A minibinder on the helical face of D-aminoacyl-tRNA deacylase 2

The surface covered by this binder was formed mainly by two helical stretches of D-aminoacyl-tRNA deacylase 2, a protein from jawed vertebrates. One stretch offered a pair of acidic side chains, followed by proline, lysine and asparagines, while the other mixed serines and glutamates with threonine and leucine. All structures and binding outcomes described here were computed, and none was measured experimentally.

Target sequence: MKARVVLQQCLHARLQVKPPDEESEAEWVEVNRGMVIYICFFKGATEDLIPKMVNTLLNVKLCETESGKFTSVLQLPGSVLIVPQATLGGKPKGRGMQYHGNIGKDEGLKLYETFVSLCQSELSSCKNSDILTEVKHGTYGNRQVLKLDTNGPYTHLMEF

Starting binder, 65 residues: SVRPTISLGENATSPEKRLALLAVRIAKAKARGDEKGFEEYMAQYEEHKKENPDLSGVKVKLEFD

Modelled complex:
């Protein structure tokens, strides 16, 4: 197993990407209707995995339409919020969690950036939509606040 | 800068997925000002197209500023 992903459809989501400091307020990104993707990479993951992940995740029919029919985020069309979530790699040991299978920080950042970039490229290629869709993402390695309004909440685990 | 537009079919093959990855690598190298990496990934992109006669399940548009 090289990556673990959790998917939730959303009506709206806000993610803090920069905490406040002495001179500035926190910075947030937000998306409207779409999906939130929480992602963790494990040791042995390479960039060759990324197109398979993106192709699967953007095309899986997990977004419920007004008719009750499920469609992909590309076809909805919807936005994507990507949340780096290393804690998905946790394994319980005693009263704690271990993360020894997680990819190293520098390698994980490279994979994360490639994943975000490919998602952005694919959403931008949807020329048939009059609806503005976008990809937003959290900062790799930071603790971030998430506010999520979800319909459903349909929560799916996918492994690669 | 370069911004790729990528359309990857639902049943894309491994060579088609590889082309999409190379396009993203080109864009990232350009955005970082990595001239050597940009040239290397462009060469790999063109060689991959030459080596793979059927890439009909992927469309890539690279626009340079």
């Amino acid at each position: 197993m090289k990556a673990r992903v959790v998917l939730q459809q959303c009506l709206h989501a806000r993610l803090q990407v920069k905490p406040p400091d002495e001179e500035s307020e926190a910075e947030w990104v937000e998306v409207n209707r779409g999906m939130v993707i929480y992602i963790c990479f494990f040791k042995g993951a390479t960039e060759d995995l990324i197109p398979k992940m993106v192709n699967t995740l953007l095309n899986v029919k997990l977004c419920e339409t007004e008719s009750g029919k499920f469609t992909s985020v590309l076809q909805l069309p919807g936005s994507v919020l990507i949340v780096p979530q290393a804690t998905l790699g946790g394994k319980p040991k005693g009263r704690g969690m271990q993360y020894h299978g997680n990819i190293g920080k520098d390698e994980g950042l490279k994979l994360y950036e490639t994943f975000v970039s490919l998602c952005q490229s694919e959403l931008s290629s949807c020329k048939n939509s009059d609806i503005l869709t976008e990809v937003k993402h959290g900062t790799y390695g930071n603790r971030q606040v998430l506010k999520l309004d979800t319909n459903g909440p349909y929560t799916h685990l996918m492994e690669f | 800068s370069v911004r790729p537009t990528i359309s990857l079919g639902e049943n894309a093959t491994s060579p088609e997925k590889r082309l999409a990855l190379l396009a993203v690598r080109i864009a990232k190298a350009k955005a970082r000002g990595d001239e050597k990496g940009f040239e290397e990934y462009m060469a790999q992109y063109e060689e991959h197209k030459k080596e793979n006669p059927d890439l009909s399940g992927v469309k890539v548009k690279l626009e340079f500023d």

In the starting model, the binder's first strand ran along target Leu118, Ser121, Glu122 and Ser125, and the loop after it reached target Asn55. The binder's first helix lay across target Glu47, Asp48, Pro51 and Lys52 and extended to Thr114, Ser117 and Leu118. Each new design carried one binder mutation, made on the best design so far and compared with it.

K17E weakened the modelled interaction. Lys17, in the binder's first helix, had rested against target Pro51 and Lys52, and with glutamate there the binder could not be placed reliably. An acid near Lys52 might look attractive, but glutamate has less hydrocarbon to lay against a proline ring, which may have mattered more than charge.

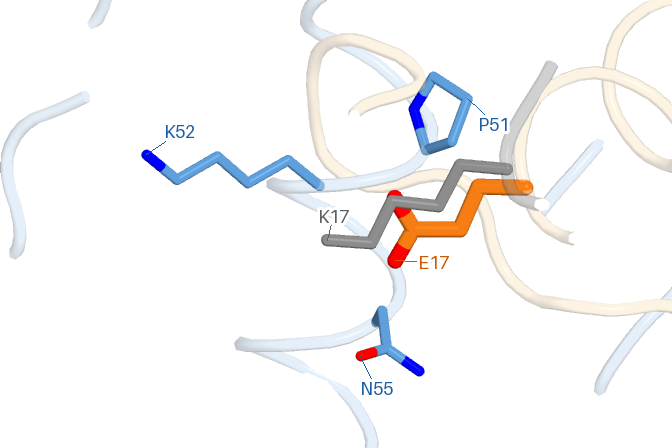
K17E overlaid on the earlier pose near target Pro51, Lys52 and Asn55, with the old side chain gray, the new one orange and target residues blue. In every panel, a dashed line is a polar contact in that particular model; the text follows the consensus of the predictions, so the two can differ.

L21K also made the modelled interaction weaker. Binder Leu21, a helical turn further on, had leaned on target Glu47 and Asp48, whereas the lysine design had no dependable pose. Although these neighbors were acidic, leucine was probably fitting against their nonpolar portions, a role that a flexible, charged side chain would fill less well.

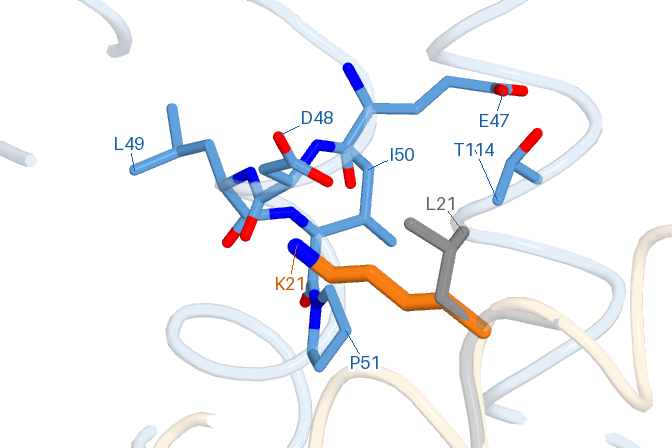
L21K overlaid on the earlier pose, with target Glu47, Asp48, Pro51 and Thr114 among the residues drawn.

With K17Y, the modelled interaction became much stronger. Tyrosine kept the lysine's contacts with target Pro51 and Lys52 and also reached Asn55. Aromatic rings stack well on proline, and this broad ring plausibly covered the patch better than a narrow chain could. Elsewhere, binder Arg32 gained a salt bridge to target Glu113, and binder Leu8 lost a backbone hydrogen bond to target Glu122. This became the best design so far.

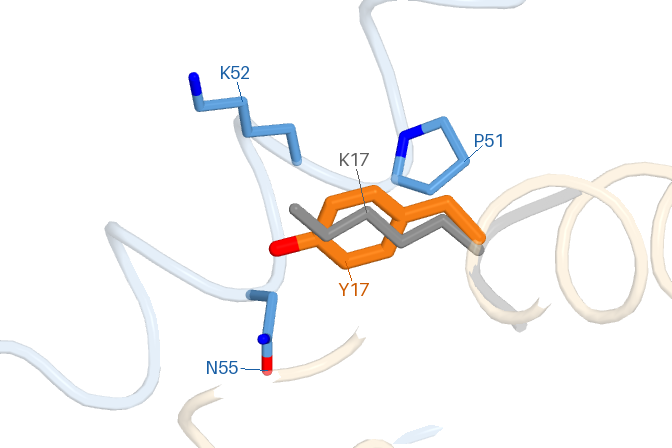
K17Y beside target Pro51, Lys52 and Asn55.

Adding G9K strengthened the modelled interaction. This loop position in the binder made a backbone hydrogen bond to target Asn55 both before and after, and the Arg32 salt bridge disappeared, so the contacts did not explain the gain. Replacing glycine may have made the loop less floppy. The mutation was kept, making K17Y/G9K the best design so far.

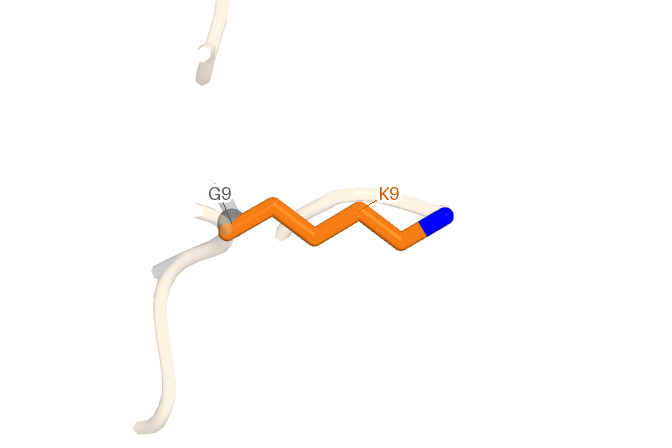
G9K, with no target residue close enough to be drawn.

P15A left the modelled interaction much weaker. Neither proline nor alanine at this position in the binder's first helix touched the target consistently, and the only contact change was the return of the salt bridge from binder Arg32 to target Glu113. The contacts gave no reason for the loss. Proline often helps start a helix, so it may have been holding the binder in a suitable shape.

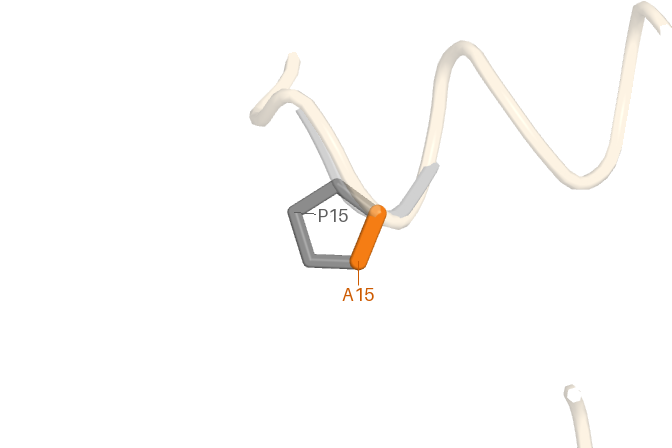
P15A, with no target residue near enough to be shown.

A large drop in the modelled interaction followed L21P. Binder Leu21 had lain against target Glu47 and Asp48, and the proline design could not be positioned with confidence. Besides removing leucine's reach, proline within a helix lacks the amide hydrogen needed for the backbone hydrogen bond, so it may have distorted the helix too.

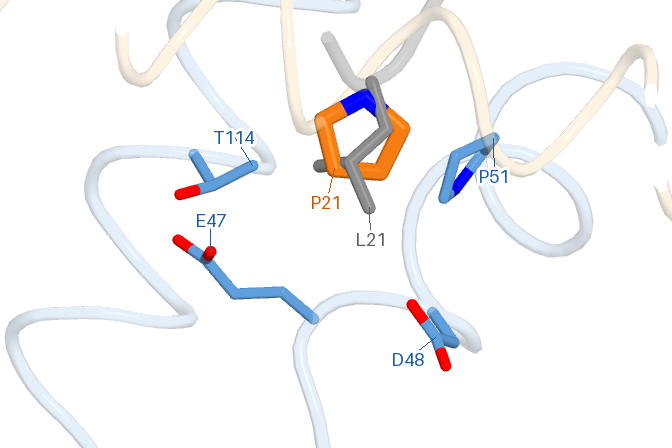
L21P near target Glu47, Asp48, Pro51 and Thr114.

R18N gave a weaker modelled interaction. Arg18, in the binder's first helix, had formed a salt bridge with target Asp48, while the shorter, neutral asparagine made no lasting contact. Binder Glu10 and Tyr17 gained hydrogen bonds to target Asn55, and binder Arg3 met target Ser121, but binder Leu8 slipped off Asn55. The new contacts apparently did not make up for those lost.

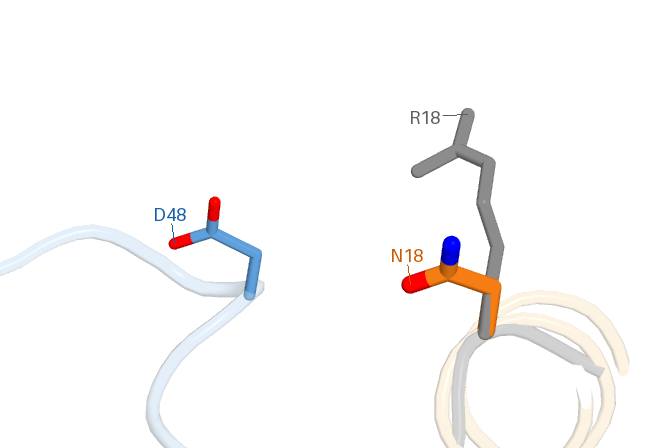
R18N beside target Asp48.

The modelled interaction weakened sharply with L8S. Leu8, on the binder's first strand, had touched target Asn55 and Glu122, spanning the two helical stretches. With serine there, no reliable pose emerged. A small polar side chain probably left unfilled the space that leucine had occupied between them.

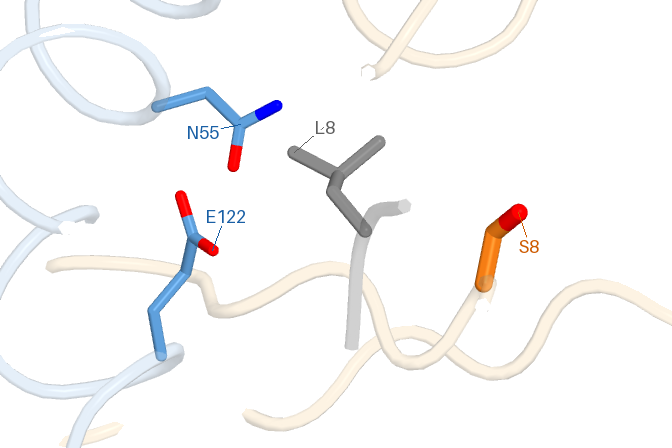
L8S overlaid on the earlier pose near target Asn55 and Glu122.

R18K made the modelled interaction far weaker. The binder adopted a different pose, in which Lys18 paired with target Glu122 in place of the arginine's partner, Asp48. Positive charge alone was therefore not enough to preserve the arrangement. Since asparagine had also done worse, arginine's length and its flat, hydrogen-bonding tip may both have suited Asp48.

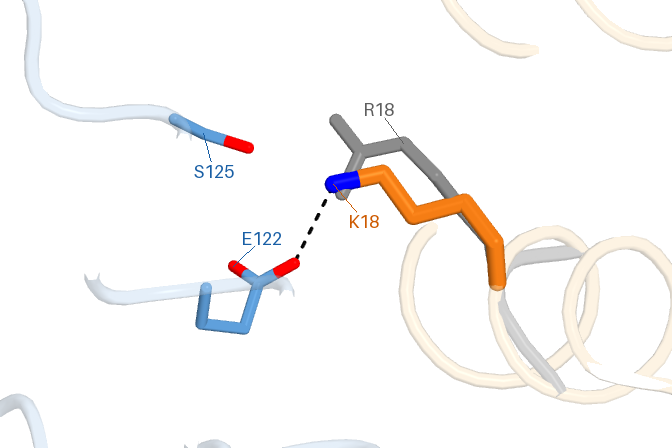
R18K near target Glu122 and Ser125, with the old binder overlaid on the new pose.

E10T weakened the modelled interaction greatly. Glu10, in the binder loop after the first strand, had rested on target Asn59, and the threonine design had no trustworthy placement. Threonine is shorter and branches close to the backbone, so it may have fallen short of Asn59 or altered the loop. The loss of negative charge could also have contributed.

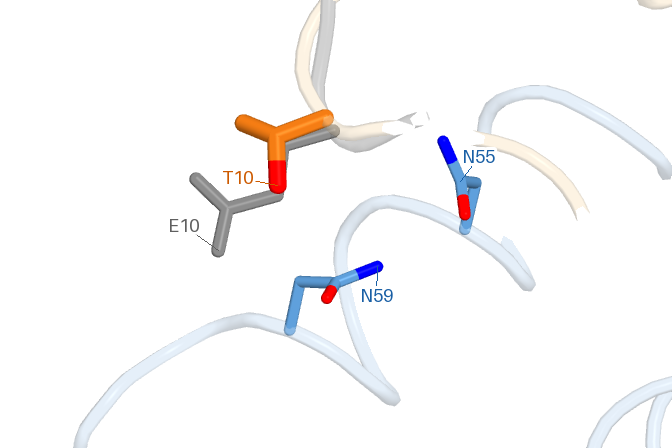
E10T overlaid on the earlier pose near target Asn55 and Asn59.

After L21V, the modelled interaction was much weaker. The contacts of binder Leu21 with target Glu47 and Asp48 gave way to an uncertain pose. Valine is nonpolar like leucine, but it is shorter and less comfortable in a helix, which suggested that this position needed a particular shape as well as a hydrophobic surface.

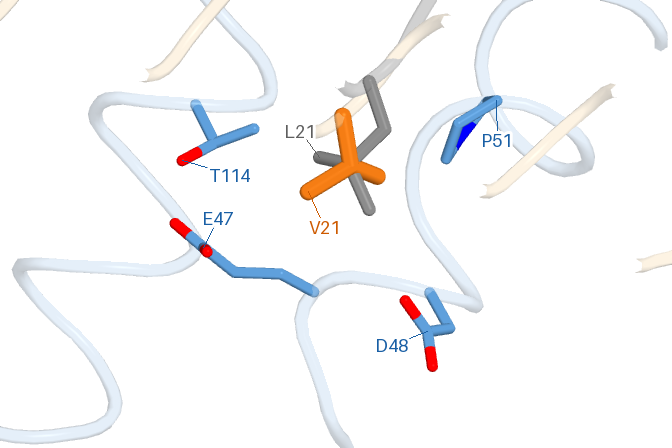
L21V near target Glu47, Asp48, Pro51 and Thr114.

K28L produced a stronger modelled interaction. Lys28, further along the binder's first helix, had made a salt bridge to target Glu47 and a hydrogen bond to Thr114. Leucine gave these up and settled against target Ser117. Binder Val24 gained contacts with target Thr114 and Ser117, and the bridge from binder Arg32 to target Glu113 returned, although binder Ile6 lost a backbone hydrogen bond to target Ser125. A snugger nonpolar fit plausibly outweighed the polar contacts, which must compete with water. K17Y/G9K/K28L became the best design so far.

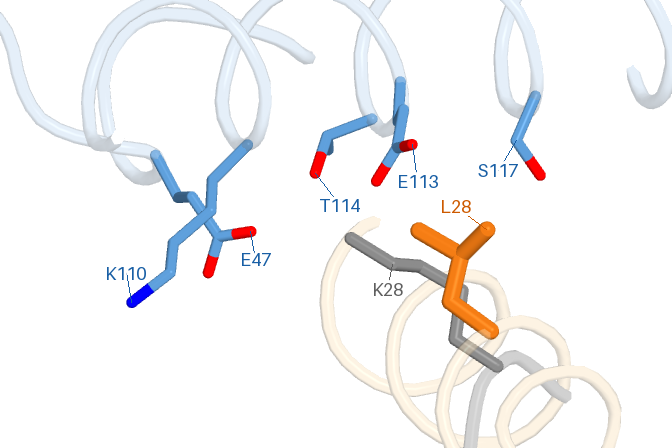
K28L among target Glu47, Lys110, Glu113, Thr114 and Ser117.

L21H caused a large loss in the modelled interaction. In the best design so far, binder Leu21 lay against target Glu47, but with histidine the binder's placement was unreliable. A flat, polar ring was probably a poor match for the space. Like lysine, proline and valine, it lacked leucine's combination of reach, nonpolar branching and ease in a helix.

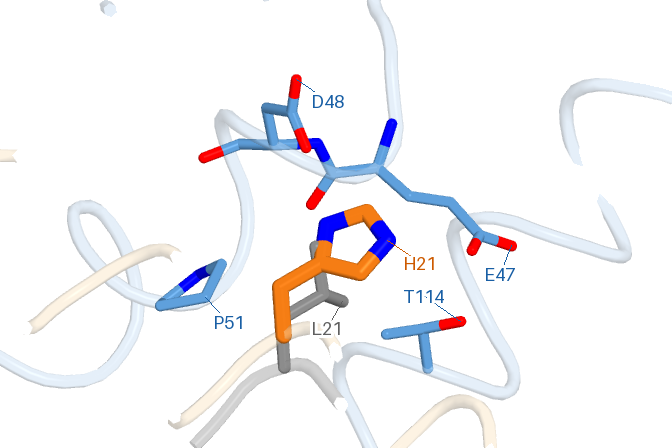
L21H near target Glu47, Asp48, Pro51 and Thr114.

With Y17S, the modelled interaction fell a long way. Binder Tyr17 had covered target Pro51, Lys52 and Asn55, whereas serine reached only Pro51. Binder Leu8 shifted from Asn55 to Pro51, and binder Leu28 left target Ser117. Binder Ile6 lost its backbone pairing with target Ser121, while gaining contact with Leu118 and a hydrogen bond to Ser125. Together with the lysine and glutamate designs, this suggested that position 17 benefited from a broad surface, which a hydroxyl group alone could not supply.

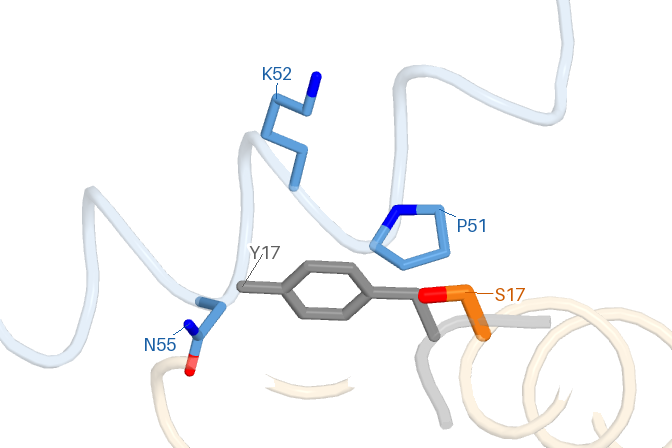
Y17S beside target Pro51, Lys52 and Asn55.

L8G made the modelled interaction much weaker. Binder Leu8 had been touching target Asn55, and without its side chain the binder found no dependable position. As with serine, the likely cause was lost bulk against the target, and glycine may also have loosened the strand.

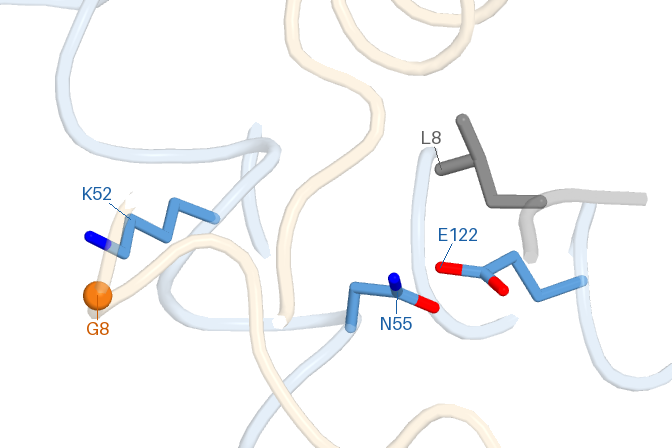
L8G overlaid on the earlier pose near target Lys52, Asn55 and Glu122.

T5L left the modelled interaction essentially unchanged. Threonine and leucine at this position on the binder's first strand both lay against target Ser124 and Ser125, and binder Ile6 picked up a contact with target Leu118. These small polar neighbors seemingly offered little reward for extra hydrophobic bulk. The mutation was not carried forward.

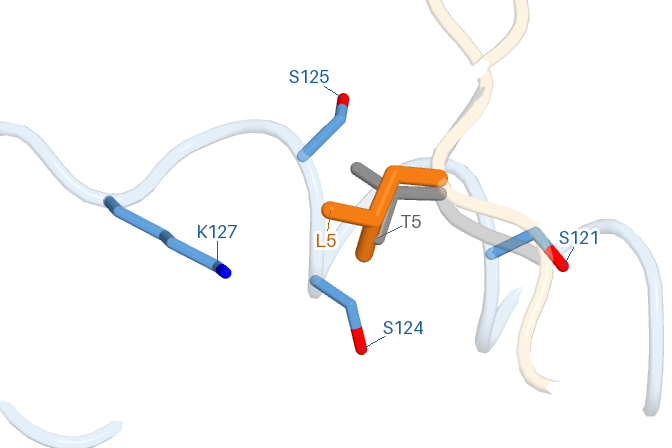
T5L near target Ser121, Ser124, Ser125 and Lys127.

The best design overall was K17Y/G9K/K28L. Its modelled interaction was much stronger than that of the starting binder, and its interface was predicted with confidence.

Final binder sequence: SVRPTISLKENATSPEYRLALLAVRIALAKARGDEKGFEEYMAQYEEHKKENPDLSGVKVKLEFD

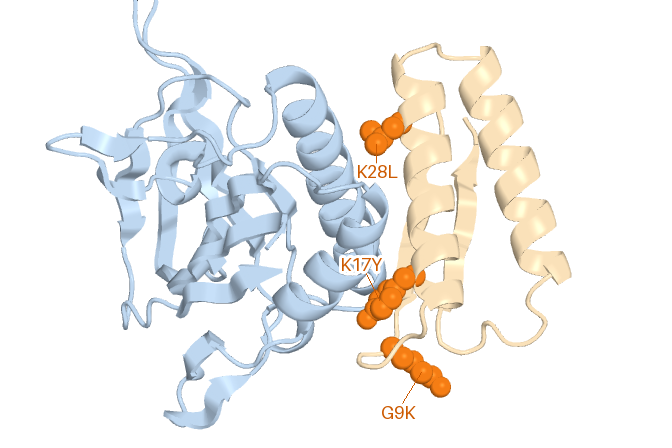
The whole final complex, with the target pale blue, the binder pale orange and the side chains that differ from the start shown as orange spheres.

On this target, the predictions favored a binder helix with well-fitted side chains: an aromatic ring at position 17 over target Pro51, Lys52 and Asn55, leucine at 21 against Glu47, and leucine at 28 against Ser117. In the final model, binder Val24 sat against target Thr114, Ser117 and Leu118, while binder Arg25 and Arg32 paired with target Glu47 and Glu113. These positions were never mutated, and the Arg32 bridge came and went without tracking the outcome. Arginine was preferred at binder position 18, although its bridge to target Asp48 was not among the final contacts.

Along the strand and loop, the predictions favored leucine at binder position 8 against target Asn55, lysine over glycine at 9, and glutamate over threonine at 10 beside target Asn59. Backbone hydrogen bonds tied binder Pro4 and Ile6 to target Ser121, and position 5 accepted threonine or leucine. They argued against small side chains at 8 or 17, against every replacement tried for Leu21, and against exchanging Pro15 for alanine, even though it made no steady target contact. They also argued against choosing by charge alone, since neither an acid near target Lys52 nor a lysine at 21 beside Glu47 and Asp48 improved predicted binding.